Q: The target is an ABC transporter ATP-binding protein from Kaistia, possibly just one domain of it, and the binder is a nanobody.

Target sequence: MGATASADRDSLPEVTSETGGRLSVVTRPSAEGFNPLDLMAASLSSCIVLSVQIAARGEGWLDQIDRVNVRVIPEKADEAPSRVARFVTTVTIDGPLDAAKKAQLIEAAETICTVSNTLRAGAEIEAG

Starting nanobody: QVQLVESGGGLVQPGGSLRLSCAASGSISNFFTTGWYRQAPGEQRESVASMGMLGTTYYADSVKGRFTISRDNAKNTVALQMNSLKPEDTAVYYCHALGLALFSEKNYWGQGTQVTVSS

Predicted starting complex, target first:
Amino acid sequence: MGATASADRDSLPEVTSETGGRLSVVTRPSAEGFNPLDLMAASLSSCIVLSVQIAARGEGWLDQIDRVNVRVIPEKADEAPSRVARFVTTVTIDGPLDAAKKAQLIEAAETICTVSNTLRAGAEIEAG
Amino acid sequence: QVQLVESGGGLVQPGGSLRLSCAASGSISNFFTTGWYRQAPGEQRESVASMGMLGTTYYADSVKGRFTISRDNAKNTVALQMNSLKPEDTAVYYCHALGLALFSEKNYWGQGTQVTVSS
Repeated sequence: MGATASADRDSLPEVTSETGGRLSVVTRPSAEGFNPLDLMAASLSSCIVLSVQIAARGEGWLDQIDRVNVRVIPEKADEAPSRVARFVTTVTIDGPLDAAKKAQLIEAAETICTVSNTLRAGAEIEAG
Repeated sequence: QVQLVESGGGLVQPGGSLRLSCAASGSISNFFTTGWYRQAPGEQRESVASMGMLGTTYYADSVKGRFTISRDNAKNTVALQMNSLKPEDTAVYYCHALGLALFSEKNYWGQGTQVTVSS
């Protein structure tokens, strides 16, 4: 588990995961691809998807779900230092599961999601 | 590190009651499923009762109406109230939890507590 980003002088970063995943990084918000804030949003959105699925499996409701959709929009802070002030999440669940249970799964996913918990608590960054 | 410790087992007469308790060393609100399995000598371990993190319960047909699972998140305990006990309920009862470890599901088991129903 982990990732390495590297770039030659004046090149954009290439990222590889310890398990062999690869992606390229772009710098402009409107450029096609993933910028570093998109990667934060991708991490959070994918973690929420998985967390909804896990919660649904625990309740025995997974067969009543066709799709989990999660959109995450980072909003930058107005003040220094440069940071994301909030992540706005939109979670929808397609399928025959009734609406009250869908809402319960969404709430449960927020307690399960490691990325969400880490962002809320803040983590130390330590030089190795 | 999560540890599950059962208590409350013992010897009881048919028709009697027992209450099993399972204490977790970590917060049980982080588990998707908590519950109880049992295993009689020479048999496979079977699910007896379980509860999802949202409170949805499951009971094996053989115990419906007699057993009640409950959870106290503040005390980190899961309990099984067993009423109208029968000799066929004799088994080792295991506390079970299903949680997340690094985005993977992980099963946690207690050491087991013996329940014996006989005259």

What is the site like?

A: It is a largely helical surface. The nanobody's CDR2 hydrogen-bonds to target E59 beside a mostly nonpolar patch, while CDR1 and CDR3 both reach target I54. Nanobody numbering is sequential, not by an antibody scheme. Every structure and outcome here is computed, with no binder made or measured.

Q: The starting design is the incumbent until a trial beats it. What does F32M+T56N do?

A: In CDR1, F32 rests against target I54 and I112. In CDR2, T56 hydrogen-bonds to target E59 through both backbone and side chain. The pair is computed to be strongly unfavorable. No reliable binding pose emerges, so lost aromatic packing and a disturbed hydrogen bond are only possible reasons.

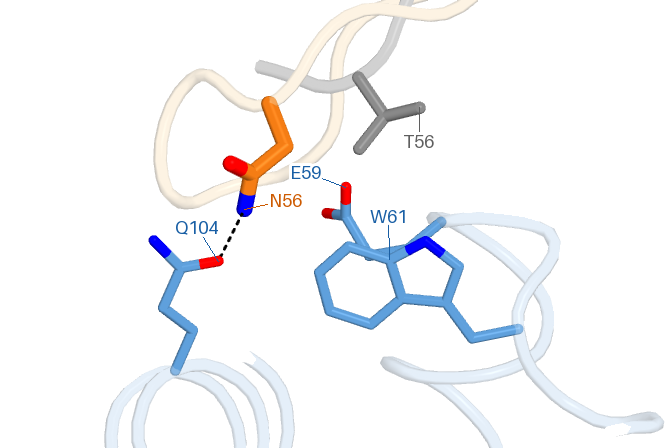
T56N is shown near target E59, W61 and Q104, with the old side chain gray, the new one orange and target residues blue. Dashes in these pictures mark polar contacts in a single prediction; only those that persist from model to model count as bonds in the text.

Q: What about F32Y+G52A+F103V?

A: F32 meets the two target isoleucines, G52 in CDR2 grazes target G58 and E59, and F103 in CDR3 brushes target C47 and V115. The trial is predicted to be neutral, so the incumbent stays. Y32 contacts target I54 and G58, A52 settles against target G58 and E59, and V103 has no lasting contact. Small gains and losses may cancel.

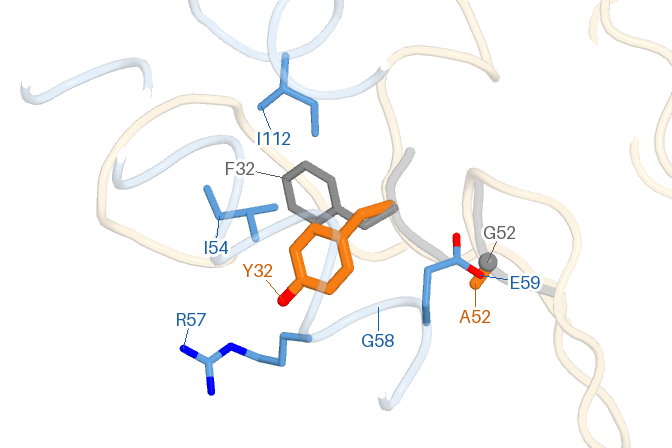
F32Y and G52A are shown with target I54, R57, G58, E59 and I112.

Q: And G55N+F103E?

A: G55 in CDR2 only skims target E59, as F103 does target C47 and V115. Predicted affinity is essentially unchanged, and neither substitution is kept. N55 still skims target E59, while E103 finds no steady partner. Both positions seem to contribute little in this design.

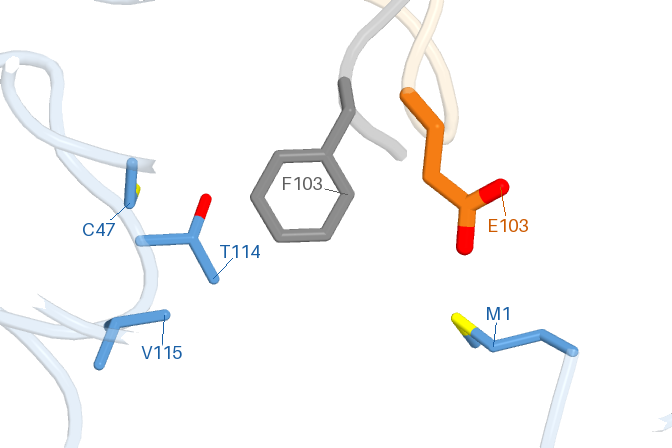
F103E appears with target M1, C47, T114 and V115.

Q: How does L54P+T56K+L102P fare?

A: L54 in CDR2 nestles among target E59, W61, Q104, L105 and A108. Its backbone hydrogen-bonds to that glutamate, as does T56, and L102 in CDR3 touches target M1. The modelled interface deteriorates sharply, leaving no dependable pose. Proline lacks a backbone NH to donate, which makes L54P a suspect, though nothing isolates it.

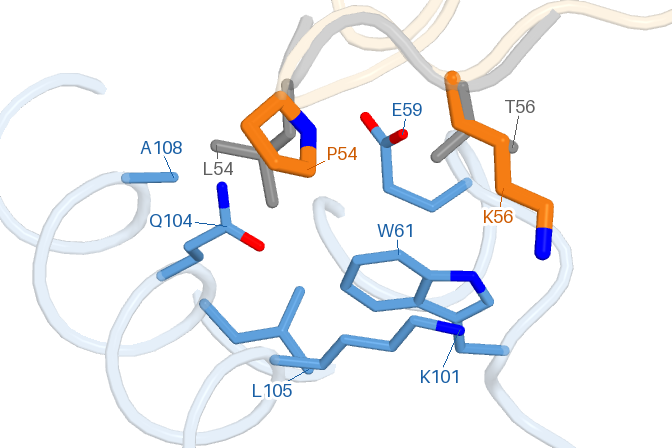
L54P and T56K are overlaid on the earlier design's pose, with target E59, W61, K101, Q104, L105 and A108.

Q: What happens with G55F+T56N+L100F?

A: G55 lies at the edge of target E59, T56 bonds to it, and L100 in CDR3 leans on target I54. Predicted affinity decreases, and the nanobody's placement becomes uncertain. T56N is shared with an earlier loss, which suggests that threonine's hydroxyl matters, but either new ring could also crowd the interface.

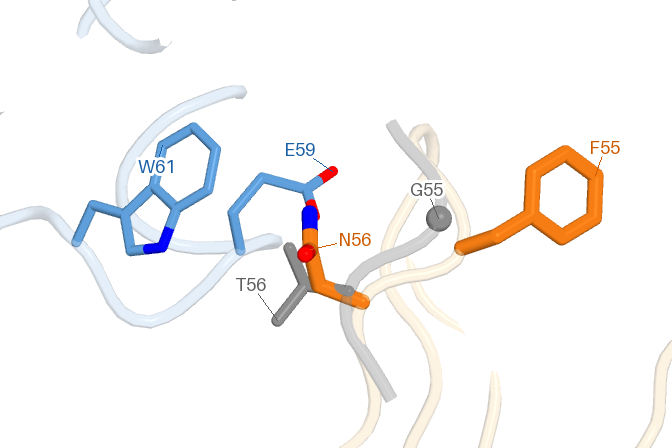
T56N and G55F are drawn beside target E59 and W61.

Q: What comes of G52D+L54N+L100I?

A: G52 lightly meets target G58 and E59, L54 occupies the patch around target W61, and L100 contacts target I54. The combination is predicted to be highly deleterious, and its contacts cannot be assigned. Aspartate may repel target E59, and polar asparagine is probably a poor replacement for a packed leucine.

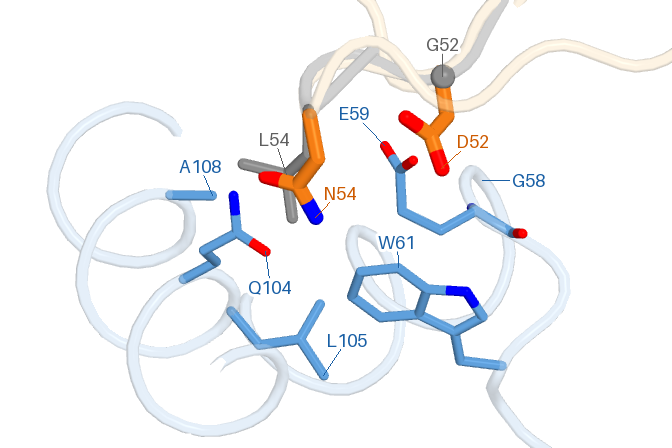
L54N and G52D are laid onto the earlier design's pose, with target G58, E59, W61, Q104, L105 and A108.

Q: And L54N+E105W?

A: L54 sits in that same patch, while E105 in CDR3 forms a salt bridge with target R57. Predicted affinity decreases steeply, with no trustworthy pose. Tryptophan cannot keep the salt bridge, but the recurrence of L54N also points toward lost hydrophobic packing.

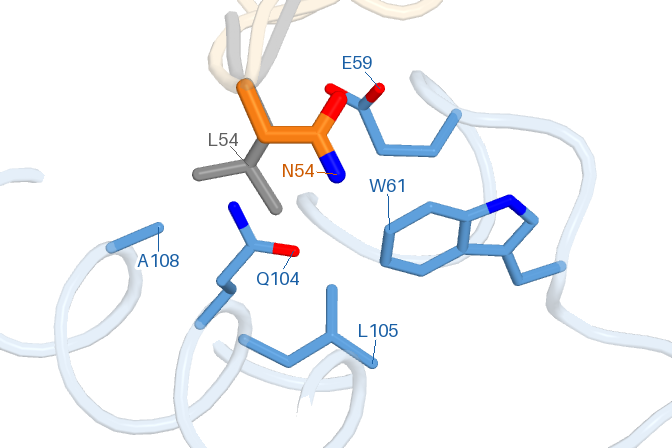
L54N is superimposed on the earlier design's pose, with target E59, W61, Q104, L105 and A108.

Q: What does N30Y+G52Y do?

A: N30 in CDR1 has no steady target contact, and G52 just reaches target G58 and E59. This pair is computed to be unfavorable. The bound geometry is unresolved, though a tyrosine ring plausibly needs more room than position 52 offers.

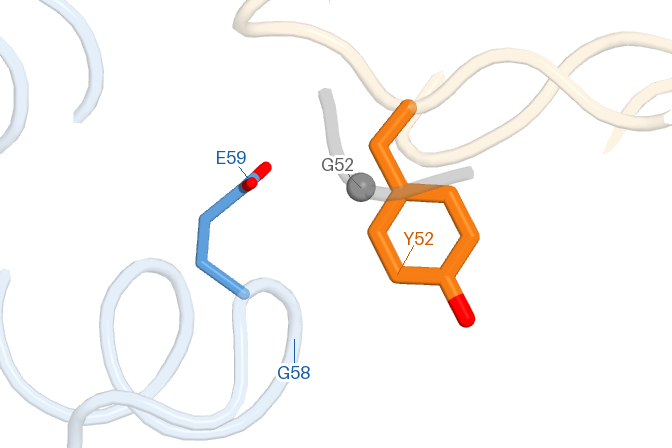
G52Y is shown beside target G58 and E59.

Q: How about F32Q+L54Y+E105D?

A: F32 covers target I54 and I112, L54 lies against target W61 and its neighbors, and E105 pairs with target R57. The modelled interface deteriorates, and no pose is convincing. Glutamine gives up a ring, tyrosine adds bulk and aspartate shortens the acid's reach, so any of them might contribute.

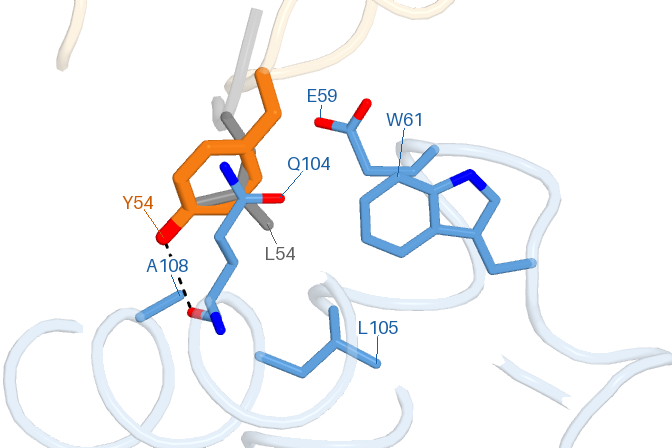
L54Y appears among target E59, W61, Q104, L105 and A108.

Q: What is the prediction for N30Y+G52E+L54F?

A: N30 lacks a regular partner, G52 borders target G58 and E59, and L54 fills the patch by target W61. The set is computed to be very unfavorable, without a settled pose. An acid beside target E59 is again a possible cause, and a flat ring may not fit where branched leucine does.

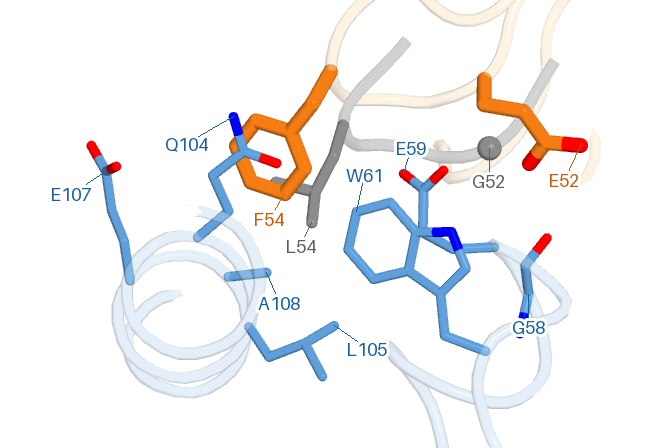
L54F and G52E are shown with target G58, E59, W61, Q104, L105, E107 and A108.

Q: What about T34V+G52A+L100M?

A: T34 in CDR1 makes no steady contact, G52 grazes target G58 and E59, and L100 rests on target I54. Predicted affinity increases, and this design becomes the incumbent.

A52 now presses against target E59, M100 lightly meets target I54 and I112, and V34 still has no stable partner. Elsewhere, L102 gains packing with target C47 and L50 and a backbone-to-backbone hydrogen bond with target I112. M53 loses contact with target I112, and the E105 salt bridge disappears. The gain may reflect a reseated CDR3. G52A also appeared in a neutral trial, so it cannot take the credit alone.

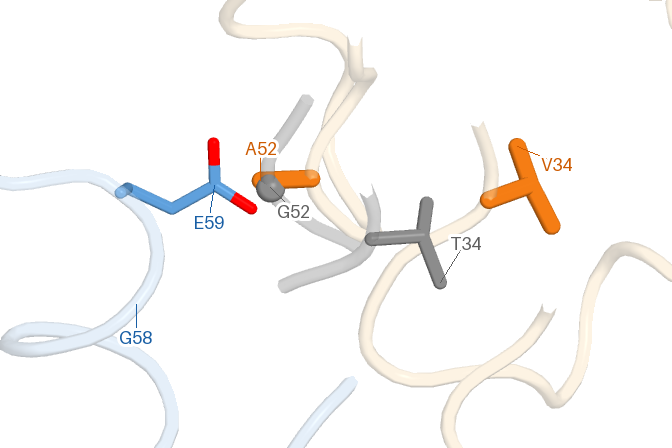
G52A and T34V are drawn with target G58 and E59.

Q: How does F32Y+L54R fare on that incumbent?

A: F32 now touches target I54, G58 and I112, while L54 keeps its patch and its backbone bond to target E59. The modelled interface deteriorates severely, and no clear pose remains. Since F32Y was tolerated earlier, the likelier cause is a long, charged arginine in a largely nonpolar space.

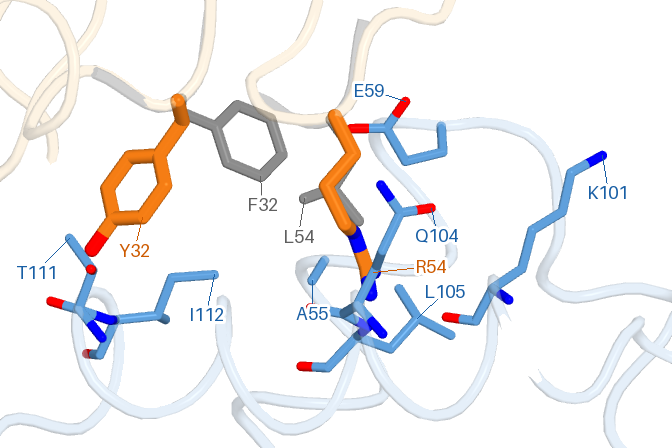
L54R and F32Y are overlaid on the earlier design's pose, with target A55, E59, K101, Q104, L105, T111 and I112.

Q: And N30K+F32Y?

A: In the incumbent, N30 lies against target T111, and F32 against target I54, G58 and I112. The pair is predicted to be beneficial, and both substitutions carry forward. K30 keeps the contact with target T111. Y32 lies against target I54 and G58 and hydrogen-bonds to their backbones. Its hydroxyl may add a polar anchor to the ring's packing, but the earlier trials with F32Y brought no gain, so context or K30 may matter too.

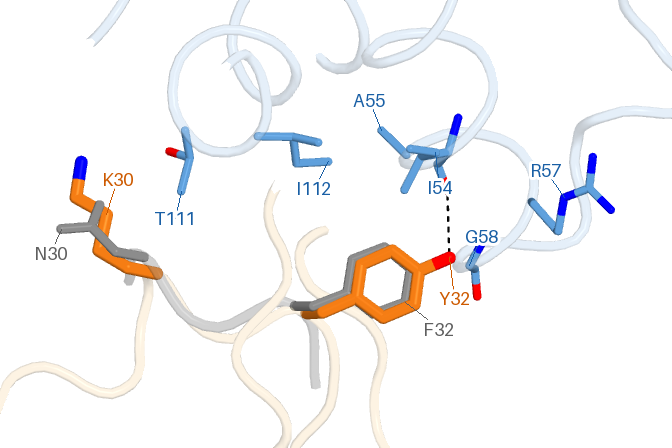
F32Y and N30K appear with target I54, A55, R57, G58, T111 and I112.

Q: What does Y58R+A101T+L102P do?

A: Y58 in CDR2 hydrogen-bonds to the backbone of target G58 and E59, and A101 in CDR3 brushes target I112 and T114. L102 contacts target C47 and L50 and has its backbone bond to target I112. The modelled interface improves, giving a new incumbent.

R58 keeps the bond to target G58, and T101 skims target I54, I112 and T114. P102 gives up the backbone bond and sits against target L50 and I54. Nearby, M100 gains packing with target I54, and F103 with target C47 and T114. Meanwhile Y32 loses its bond to target I54, and L54 its contact with target A108. Proline may stiffen CDR3 in a shape that suits this nonpolar surface, although no substitution is isolated.

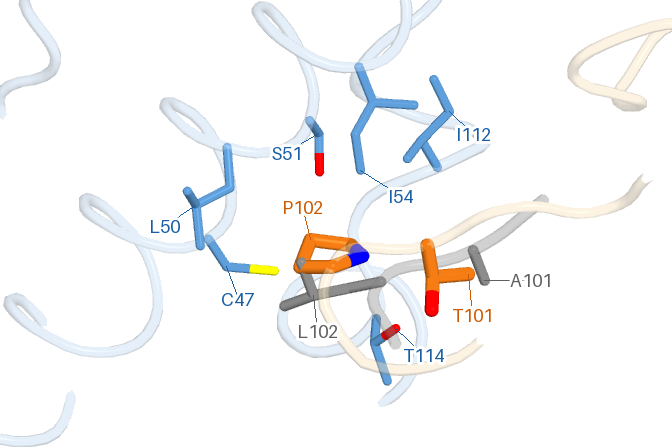
L102P and A101T are shown with target C47, L50, S51, I54, I112 and T114.

Q: What happens with Y32D+G55L?

A: Y32 rests on target I54 and G58, and G55 has only a glancing contact with target E59. Predicted affinity decreases, so the incumbent stands. D32 hardly reaches target I54 and G58, L55 adds no firm contact, and M53 loses its packing with target A108. A short, charged side chain probably cannot cover the surface that the ring did.

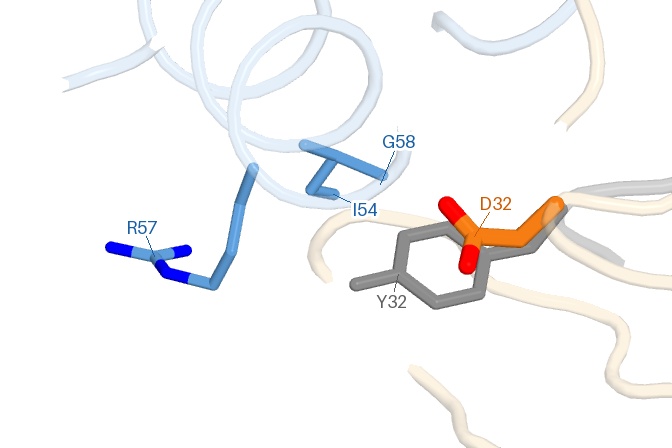
Y32D is drawn beside target I54, R57 and G58.

Q: How about R58N+P102I+F103W?

A: R58 bonds to the backbone of target G58, P102 meets target L50 and I54, and F103 lies on target C47, T114 and V115. These substitutions are predicted to be deleterious and are not kept. N58 has no lasting contact, I102 touches target C47 and L50, and W103 touches target M1 and T114. Asparagine may be too short for the bond, and the CDR3 changes may unseat the loop.

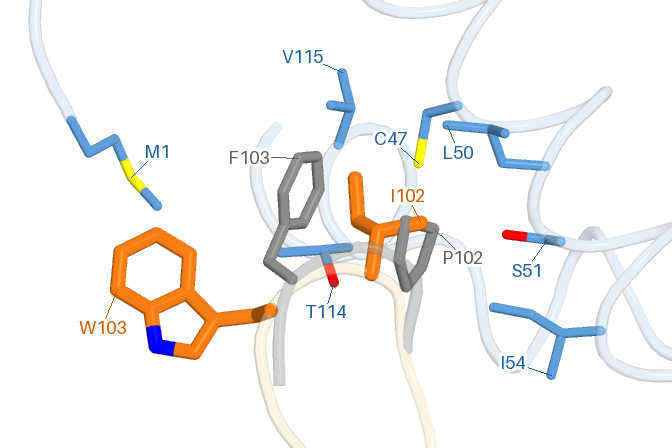
P102I and F103W appear with target M1, C47, L50, S51, I54, T114 and V115.

Q: Which design is best overall?

A: It is the incumbent carrying N30K+F32Y+T34V+G52A+Y58R+L100M+A101T+L102P. It is computed to be far more favorable than the start, and its interface is predicted with confidence.

Final nanobody: QVQLVESGGGLVQPGGSLRLSCAASGSISKFYTVGWYRQAPGEQRESVASMAMLGTTRYADSVKGRFTISRDNAKNTVALQMNSLKPEDTAVYYCHALGMTPFSEKNYWGQGTQVTVSS

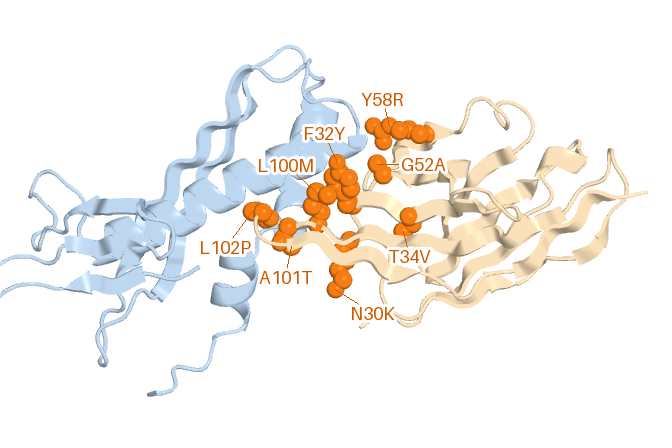
The whole final complex is shown with the target pale blue, the binder pale orange and the side chains that differ from the start as orange spheres.

Q: What does this target want from a binder?

A: The predictions favor a CDR2 that holds target E59 through the backbones of M53, L54 and T56 and the hydroxyl of T56. They favor leucine at binder position 54 against target W61, Q104 and L105, a small residue such as alanine at 52, and a long hydrogen-bond donor at 58 that reaches the backbone of target G58.

Around target I54, they favor an aromatic ring at binder position 32 and nonpolar CDR3 contacts from M100 and P102, with F103 extending to target C47, T114 and V115. The salt bridge to target R57 appears dispensable.

On the binder, they argue against replacing L54 or T56, putting acidic or bulky residues at 52, or removing the ring at 32. Every trial combines substitutions, so these preferences for single positions remain inferences.